The starting design is an antibody Fv that sits across a helix and the adjoining loops of YaaA, an S4 domain-containing protein from Bacillota.

Target: MAEEIVTIHTEYITLDAFLKWAGVVQTGGQAKALIASGRVSVNGEPERRRGRKLRPGDRVRLEGGGEWLIRREGE

Starting design: VH: QVQLVQSGAEVKKPGASVKVSCKASGYTSTSYGIHWVRQAPGQGLEWMGYINPLIGLTSYHQNFKDRVTMTRDTSISTAYMELSRLRSDDTAVYYCARFGAPSQLKTGEHIWGQGTTVTVSS VL: DIVMSQSPSSLSASVGDRVTITCKSSQSLYEPPFNKNLLAWYQQKPGKSPKLLIYWASSRSSGVPDRFSGSGSGTDFTLTISSLQPEDFATYYCQQLYDGSTFGQGTKLEIK

Co-folded model of the target and the binder:
């Protein structure tokens, strides 16, 4: 699976907003349920908080799905 | 060339169910979601819901939540929408569509099926 | 649900006219990390599937003539056709992709 680079213009993006942006889920409620199930990992560890702040250098992985690397614009 | 090809027109009686298929050709549906949108005669577009076929997650509009089921068969790149307890006001053209992820909203990534006419009458 | 309120519901215009169609959302569609508004505009002709015109509120889809432009941010958005052509008579819809998806009620653009 190819790692996709996602560029953000702010200091961070929350995990739930990121999953909506990536098209994994369509609603905040769907994001919350998916994250709570432990199927999403940040930097190799399951993350269960929808509000987890993703910063440049963080890696997100979906069980059985994609992998993403967060970058800051201009980096 | 990417296409979404839907099953043929259906005529149903009130109280019945209909299952519409949406087959992706030239494009894998396992990585991206399929939306279902309907349009009653002379009316606007009404979003019914979404399925992410890779992970099997669904999201349904509250107006359809109790009557709609969206499924997929990734082995044949096909998504399904089933609407139960049909009423006459469910008569509409039903579209499947690929809107692309918000991160990937480019021309050609917004692909609509040809539509499936469902007529519900006594 | 995010409610999309579109106006006008119908509009009569002549070839060569400049027309504007507005769309208001019940919540902001702006995503600061990406500096994008998750709002699209579609054109639909009778018997056909909708065609994407504008994405991210202001980006023209490939092959869409430059007379079509989108503007706005947050909750207020506008589609403008700068010089109406015969092929532009259709129904136009805005769509939000911020949380689920919903469409405006549509604007039917008719020849005067």
């Amino acid at each position: 699976m190819a790692e996709e680079i996602v560029t953000i213009h702010t200091e961070y993006i929350t995990l739930d907003a990121f999953l909506k942006w990536a098209g994994v889920v369509q609603t905040g409620g769907q994001a919350k349920a998916l994250i709570a199930s432990g199927r999403v990992s940040v930097n190799g560890e399951p993350e269960r908080r929808r509000g987890r702040k993703l910063r440049p250098g963080d890696r997100v992985r979906l069980e059985g799905g994609g992998e993403w690397l967060i970058r800051r614009e201009g980096e | 060339q990417v296409q979404l090809v839907q099953s043929g027109a259906e005529v149903k009686k009130p109280g019945a169910s209909v299952k519409v298929s949406c087959k992706a050709s030239g494009y894998t549906s396992t990585s991206y979601g399929i939306h279902w949108v309907r349009q009653a005669p002379g009316q606007g577009l009404e979003w019914m819901g979404y399925i992410n076929p890779l992970i099997g997650l669904t999201s349904y509009h509250q107006n359809f939540k109790d009557r709609v089921t969206m499924t997929r068969d990734t082995s044949i790149s096909t998504a399904y929408m089933e609407l139960s307890r049909l009423r006459s006001d469910d008569t509409a053209v039903y579209y499947c569509a690929r809107f692309g992820a918000p991160s990937q909203l480019k021309t050609g990534e917004h692909i609509w099926g040809q539509g499936t006419t469902v007529t519900v009458s006594s | 649900d995010i409610v999309m309120s579109q106006s006008p519901s119908s509009l009569s215009a002549s070839v060569g006219d400049r027309v504007t169609i507005t769309c208001k959302s019940s919540q902001s569609l702006y995503e600061p990390p990406f500096n994008k508004n998750l709002l699209a505009w579609y054109q639909q002709k009778p018997g056909k599937s909708p065609k994407l015109l504008i994405y991210w509120a202001s980006s023209r889809s490939s092959g869409v003539p430059d007379r079509f432009s989108g503007s706005g941010s947050g909750t207020d958005f506008t589609l403008t056709i700068s010089s109406l052509q015969p092929e532009d008579f259709a129904t136009y819809y805005c769509q939000q992709l911020y949380d689920g998806s919903t469409f405006g009620q549509g604007t039917k653009l008719e020849i005067k």

All structures and binding effects here are computed, and none has been tested experimentally. HC and LC mark the binder's heavy and light chains, each numbered sequentially; residues without a chain label belong to the target.

HC CDR3 and LC CDR1 meet around W21, with LC P33 and LC F34 lying against I8 and I13. HC CDR2 covers Q26, Q30 and L34, while LC CDR3 reaches K20 and the loop from Q26 to G28.

The first variant, D to T at position 99 of the LC, ranks lower than the start. Aspartate forms a salt bridge with K20, rests against T27 and hydrogen-bonds to the G28 backbone. Threonine trades these for a hydrogen bond to the Q26 backbone, apparently a poor exchange beside a positively charged lysine.

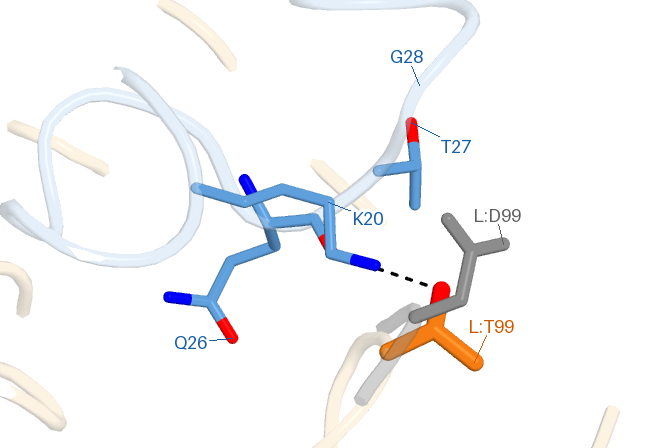
LC D to T at position 99, with the old side chain gray, the new one orange, and target K20, Q26, T27 and G28 blue. Only one of the repeated predictions is pictured each time, with dashes for its possible hydrogen bonds; the description keeps to bonds found in a majority of the models.

With F to G at position 34 of the LC, predicted binding is stronger, and this becomes the running best. The ring lies against V6, I8, I13 and W21, whereas glycine only grazes H9 and W21. Losing hydrophobic contact hardly explains a gain, but LC E31 now reaches W21, so glycine may let the loop settle more comfortably.

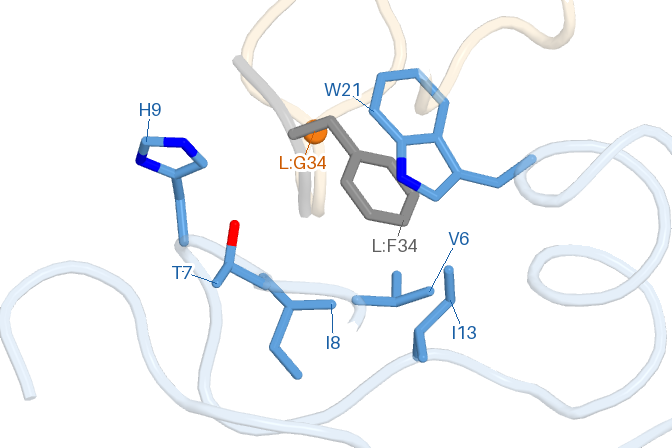
LC F to G at position 34, beside target V6, I8, H9, I13 and W21.

Mutating K to S at position 106 of the HC leaves the ranking about the same. Neither side chain at this CDR3 position makes lasting contact with the target, and lysine stays.

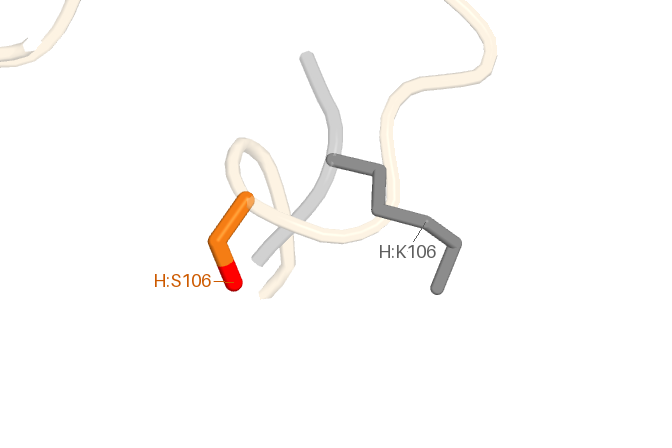
HC K to S at position 106, with no target residue near enough to draw.

Two LC mutations, K to E at position 36 and Y to N at position 98, together rank far lower than the running best. The first site still touches W21, the second keeps its backbone hydrogen bond to K20, and HC Q104 gains a bond to E4. These contacts do not explain the drop; the charge reversal, the lost ring or both could be responsible.

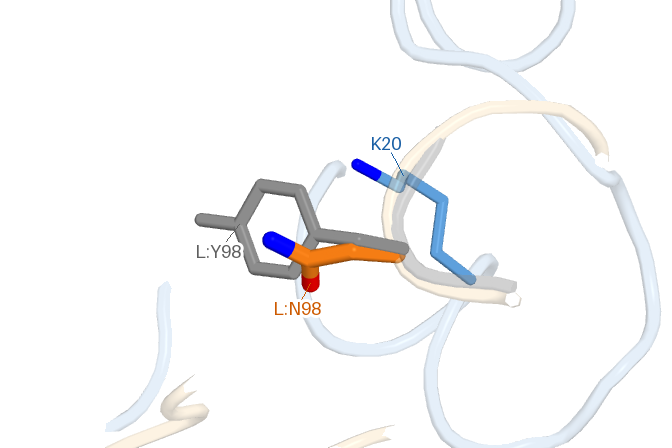
LC Y to N at position 98, with target K20.

Pairing P to F at position 33 with G to Y at position 100, both in the LC, has a positive predicted effect, and both are carried forward. LC F33 keeps the backbone hydrogen bond with H9 and, leaving I8, spreads over Y12, I13 and A17. LC Y100 replaces glycine's backbone bonding to Q26 with packing along Q26 and T27 and a hydrogen bond to Q30. The HC adjusts too, gaining contact with E4, V24 and R39 while losing some around G23, V25 and Q26. Either ring could be helping by covering more surface.

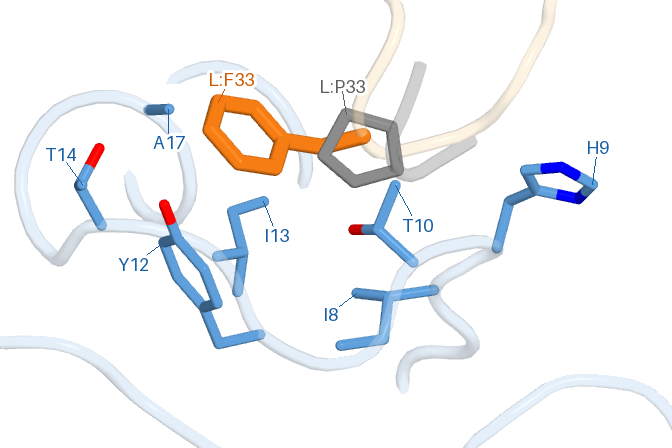
LC P to F at position 33, among target I8, H9, Y12, I13 and A17.

Predicted binding is essentially unchanged by D to E at position 99 of the LC, so aspartate remains. Glutamate keeps the T27 contact but loses the K20 salt bridge. That particular bridge therefore seems dispensable, although the threonine result suggests that an acid here, or the contact with T27, is useful.

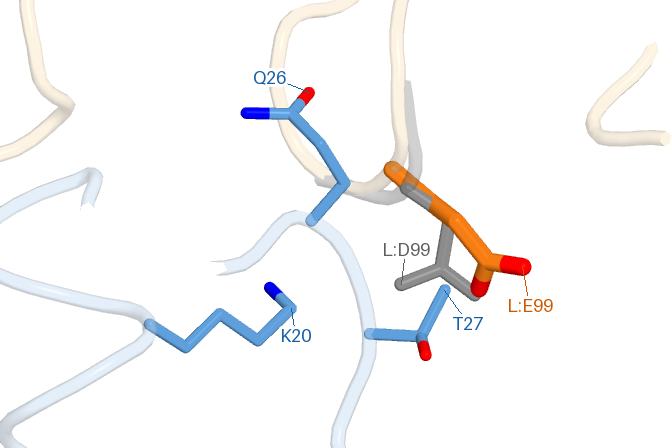
LC D to E at position 99, near target K20, Q26 and T27.

The next variant combines HC mutations Y to E at position 50, L to I at position 57 and S to N at position 103 with LC Y to W at position 100. It ranks far lower. HC E50 and HC I57 keep their partners, Q26 and Q30. However, HC N103 lacks serine's side-chain hydrogen bond to the W21 backbone, and LC W100 touches Q30 without bonding to it. The lost hydroxyls are plausible causes, though neither is isolated.

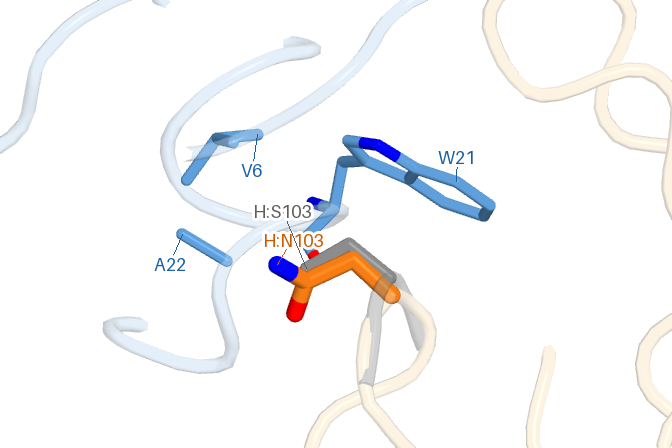
HC S to N at position 103, with target V6, W21 and A22.

Reverting F to P at position 33 of the LC gives a design predicted to bind more weakly. Proline keeps the H9 backbone bond and touches I13 and W21, but leaves Y12 and A17, while K20 switches its salt bridge from LC D99 to LC E31. This single mutation supports a contribution from the phenylalanine itself.

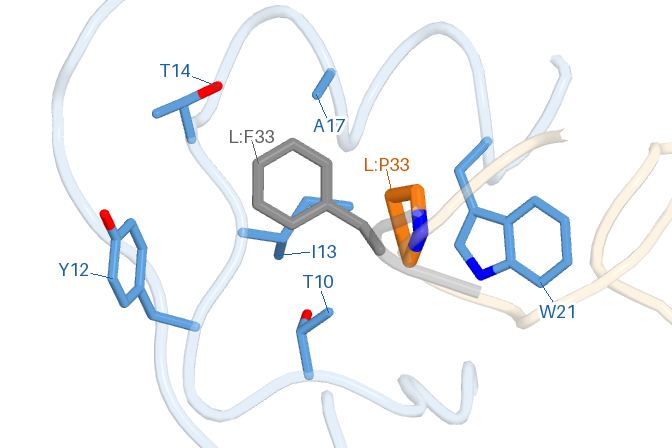
LC F to P at position 33, facing target Y12, I13, A17 and W21.

At the same LC site, F to T at position 33 ranks lower than the running best. Threonine holds the H9 bond and contacts I8, I13 and W21, and LC K36 slips off W21. Like proline, it seems too short to cover Y12 and A17.

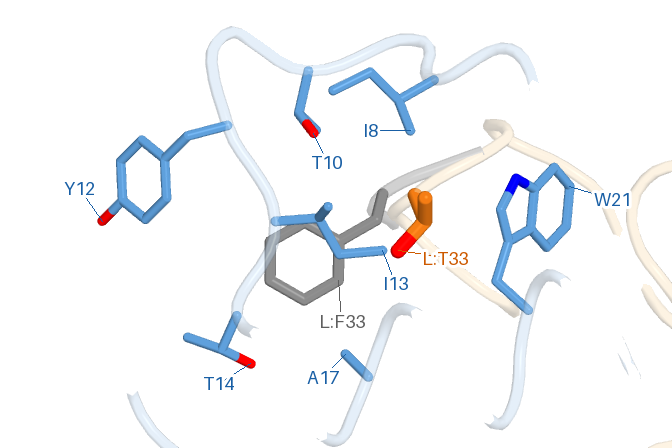
LC F to T at position 33, facing target I8, Y12, I13, A17 and W21.

With HC S to R at position 103 and LC Y to G at position 100, the design is much less likely to bind, by the model. Arginine makes a salt bridge with E4 and reaches I5, V6 and A22, but gives up serine's side-chain bond to W21. Glycine returns to backbone bonding with Q26, abandoning T27 and Q30. Whichever mutation costs more, arginine's new contacts do not rescue the pair.

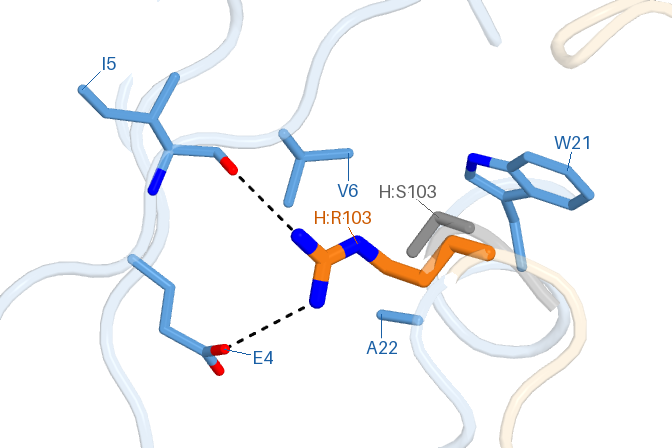
HC S to R at position 103, among target E4, I5, V6, W21 and A22.

Four HC mutations come together: Y to W at position 50, L to Y at position 54, L to I at position 57 and S to D at position 103. Predicted binding is far weaker. HC W50 extends onto V24 and V25, and HC I57 stays on Q30, but HC Y54 loses R39, L62 and G65 and merely brushes G64. Charged HC D103 cannot donate serine's hydrogen bond to the W21 backbone. Either loss could matter.

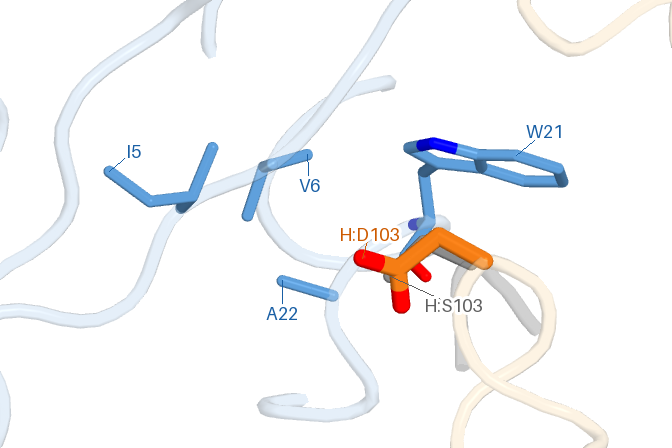
HC S to D at position 103, beside target I5, V6, W21 and A22.

Restoring the starting LC CDR1, through F to P at position 33 and G to F at position 34, has a large negative predicted effect. LC F34 regains its hydrophobic patch, but LC P33 misses Y12 and A17, and the HC loses contacts with E4, V24 and R39. The drop exceeds that for proline alone, suggesting that a ring at LC position 34 compromises the wider fit.

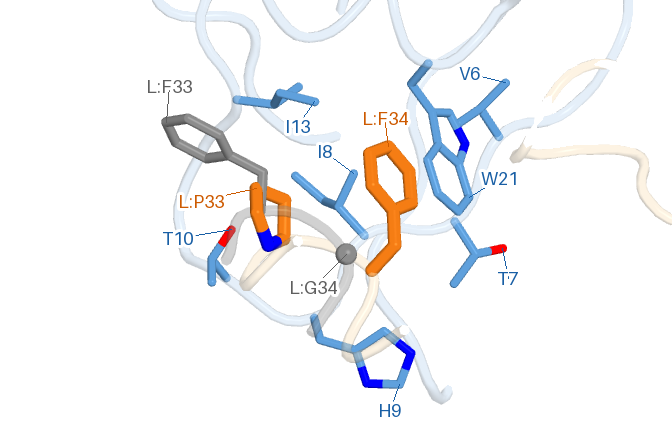
LC F to P at position 33 and G to F at position 34, with target V6, I8, H9, I13 and W21.

A variant carrying HC Y to H at position 32 and LC D to Y at position 99 ranks lower. Histidine does not maintain tyrosine's hydrogen bond to E4. LC Y99 stays against T27 but offers K20 no charge, and neighboring LC Y100 loses its bond to Q30. The cost cannot be assigned to one mutation.

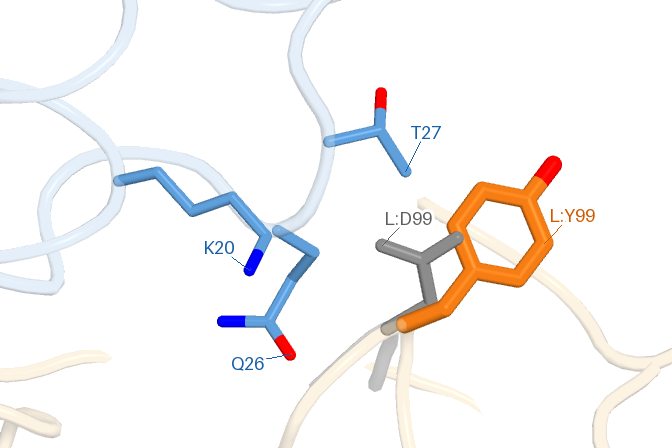
LC D to Y at position 99, near target K20, Q26 and T27.

Combining HC I to L at position 55 and Q to Y at position 104 with LC F to T at position 33 and D to Y at position 99 makes predicted binding much weaker. HC L55 keeps V24 and L34 but loses V25, and HC Y104 drops the bond to the I5 backbone. LC T33 again misses Y12 and A17, while LC Y99 only skims Q26. Threonine is unfavorable alone, and the others probably add to the loss.

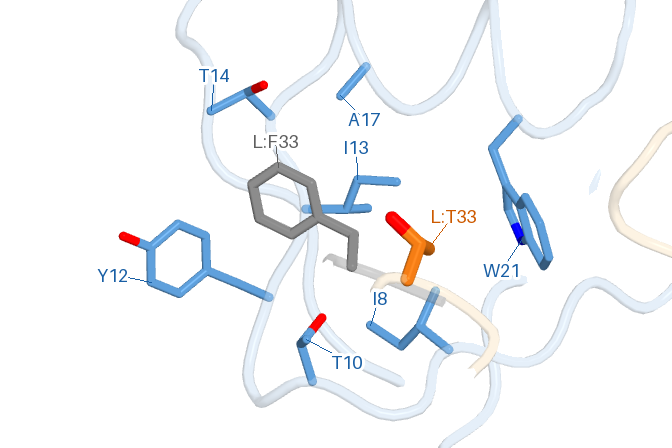
LC F to T at position 33, shown with target I8, Y12, I13, A17 and W21.

Four LC mutations come together: E to F at position 31, S to T at position 59, D to E at position 99 and S to L at position 101. This variant is predicted to bind more tightly and becomes the running best. Where LC E31 touches only W21, phenylalanine spans I13, A17 and W21, a nonpolar surface suited to a ring. LC positions 59 and 101 make no persistent contact before or after, and LC E99, neutral on its own, again keeps T27 without the salt bridge. The HC gains hydrogen bonds to R39 and Q30, though HC Y32 releases E4. LC F31 is a plausible contributor, but no variant isolates it.

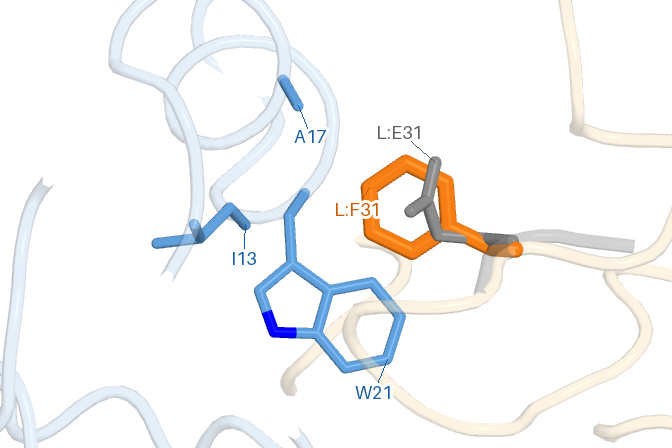
LC E to F at position 31, against target I13, A17 and W21.

That variant is the best overall, ranking far higher than the start, with a confidently predicted interface. Its HC is unchanged, and its LC carries F31, F33, G34, T59, E99, Y100 and L101.

Final design: VH: QVQLVQSGAEVKKPGASVKVSCKASGYTSTSYGIHWVRQAPGQGLEWMGYINPLIGLTSYHQNFKDRVTMTRDTSISTAYMELSRLRSDDTAVYYCARFGAPSQLKTGEHIWGQGTTVTVSS VL: DIVMSQSPSSLSASVGDRVTITCKSSQSLYFPFGNKNLLAWYQQKPGKSPKLLIYWASTRSSGVPDRFSGSGSGTDFTLTISSLQPEDFATYYCQQLYEYLTFGQGTKLEIK

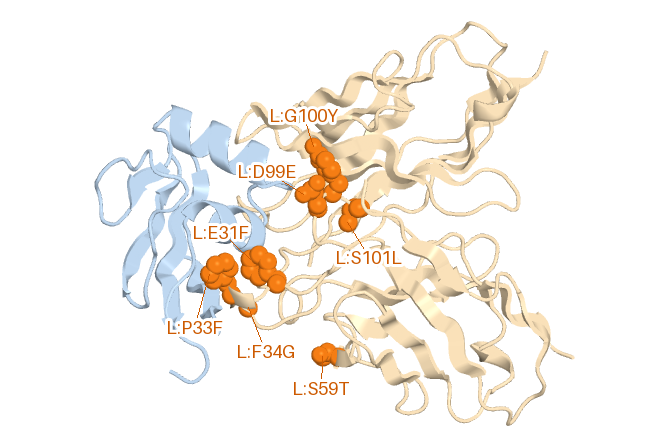
The final complex, with the target pale blue, the binder pale orange and side chains that differ from the start as orange spheres.

The predictions favor aromatic cover over the target's Y12, I13, A17 and W21. The clearest evidence is for LC F33, ahead of proline or threonine, with glycine rather than another phenylalanine at LC position 34. LC F31 on that patch and LC Y100 along Q26, T27 and Q30 are supported only in combinations. LC position 99 accepts either acid but fares worse with threonine.

In the HC, the favored pattern is a small hydrogen-bond donor, HC S103, at the W21 backbone, HC Q104 bonding to I5, HC Y50 against Q26, and aliphatic HC L54, I55 and L57 around V24, V25 and L62. Replacing these, or LC K36 and LC Y98, accompanies large predicted losses and is best avoided, though each is changed only alongside other mutations.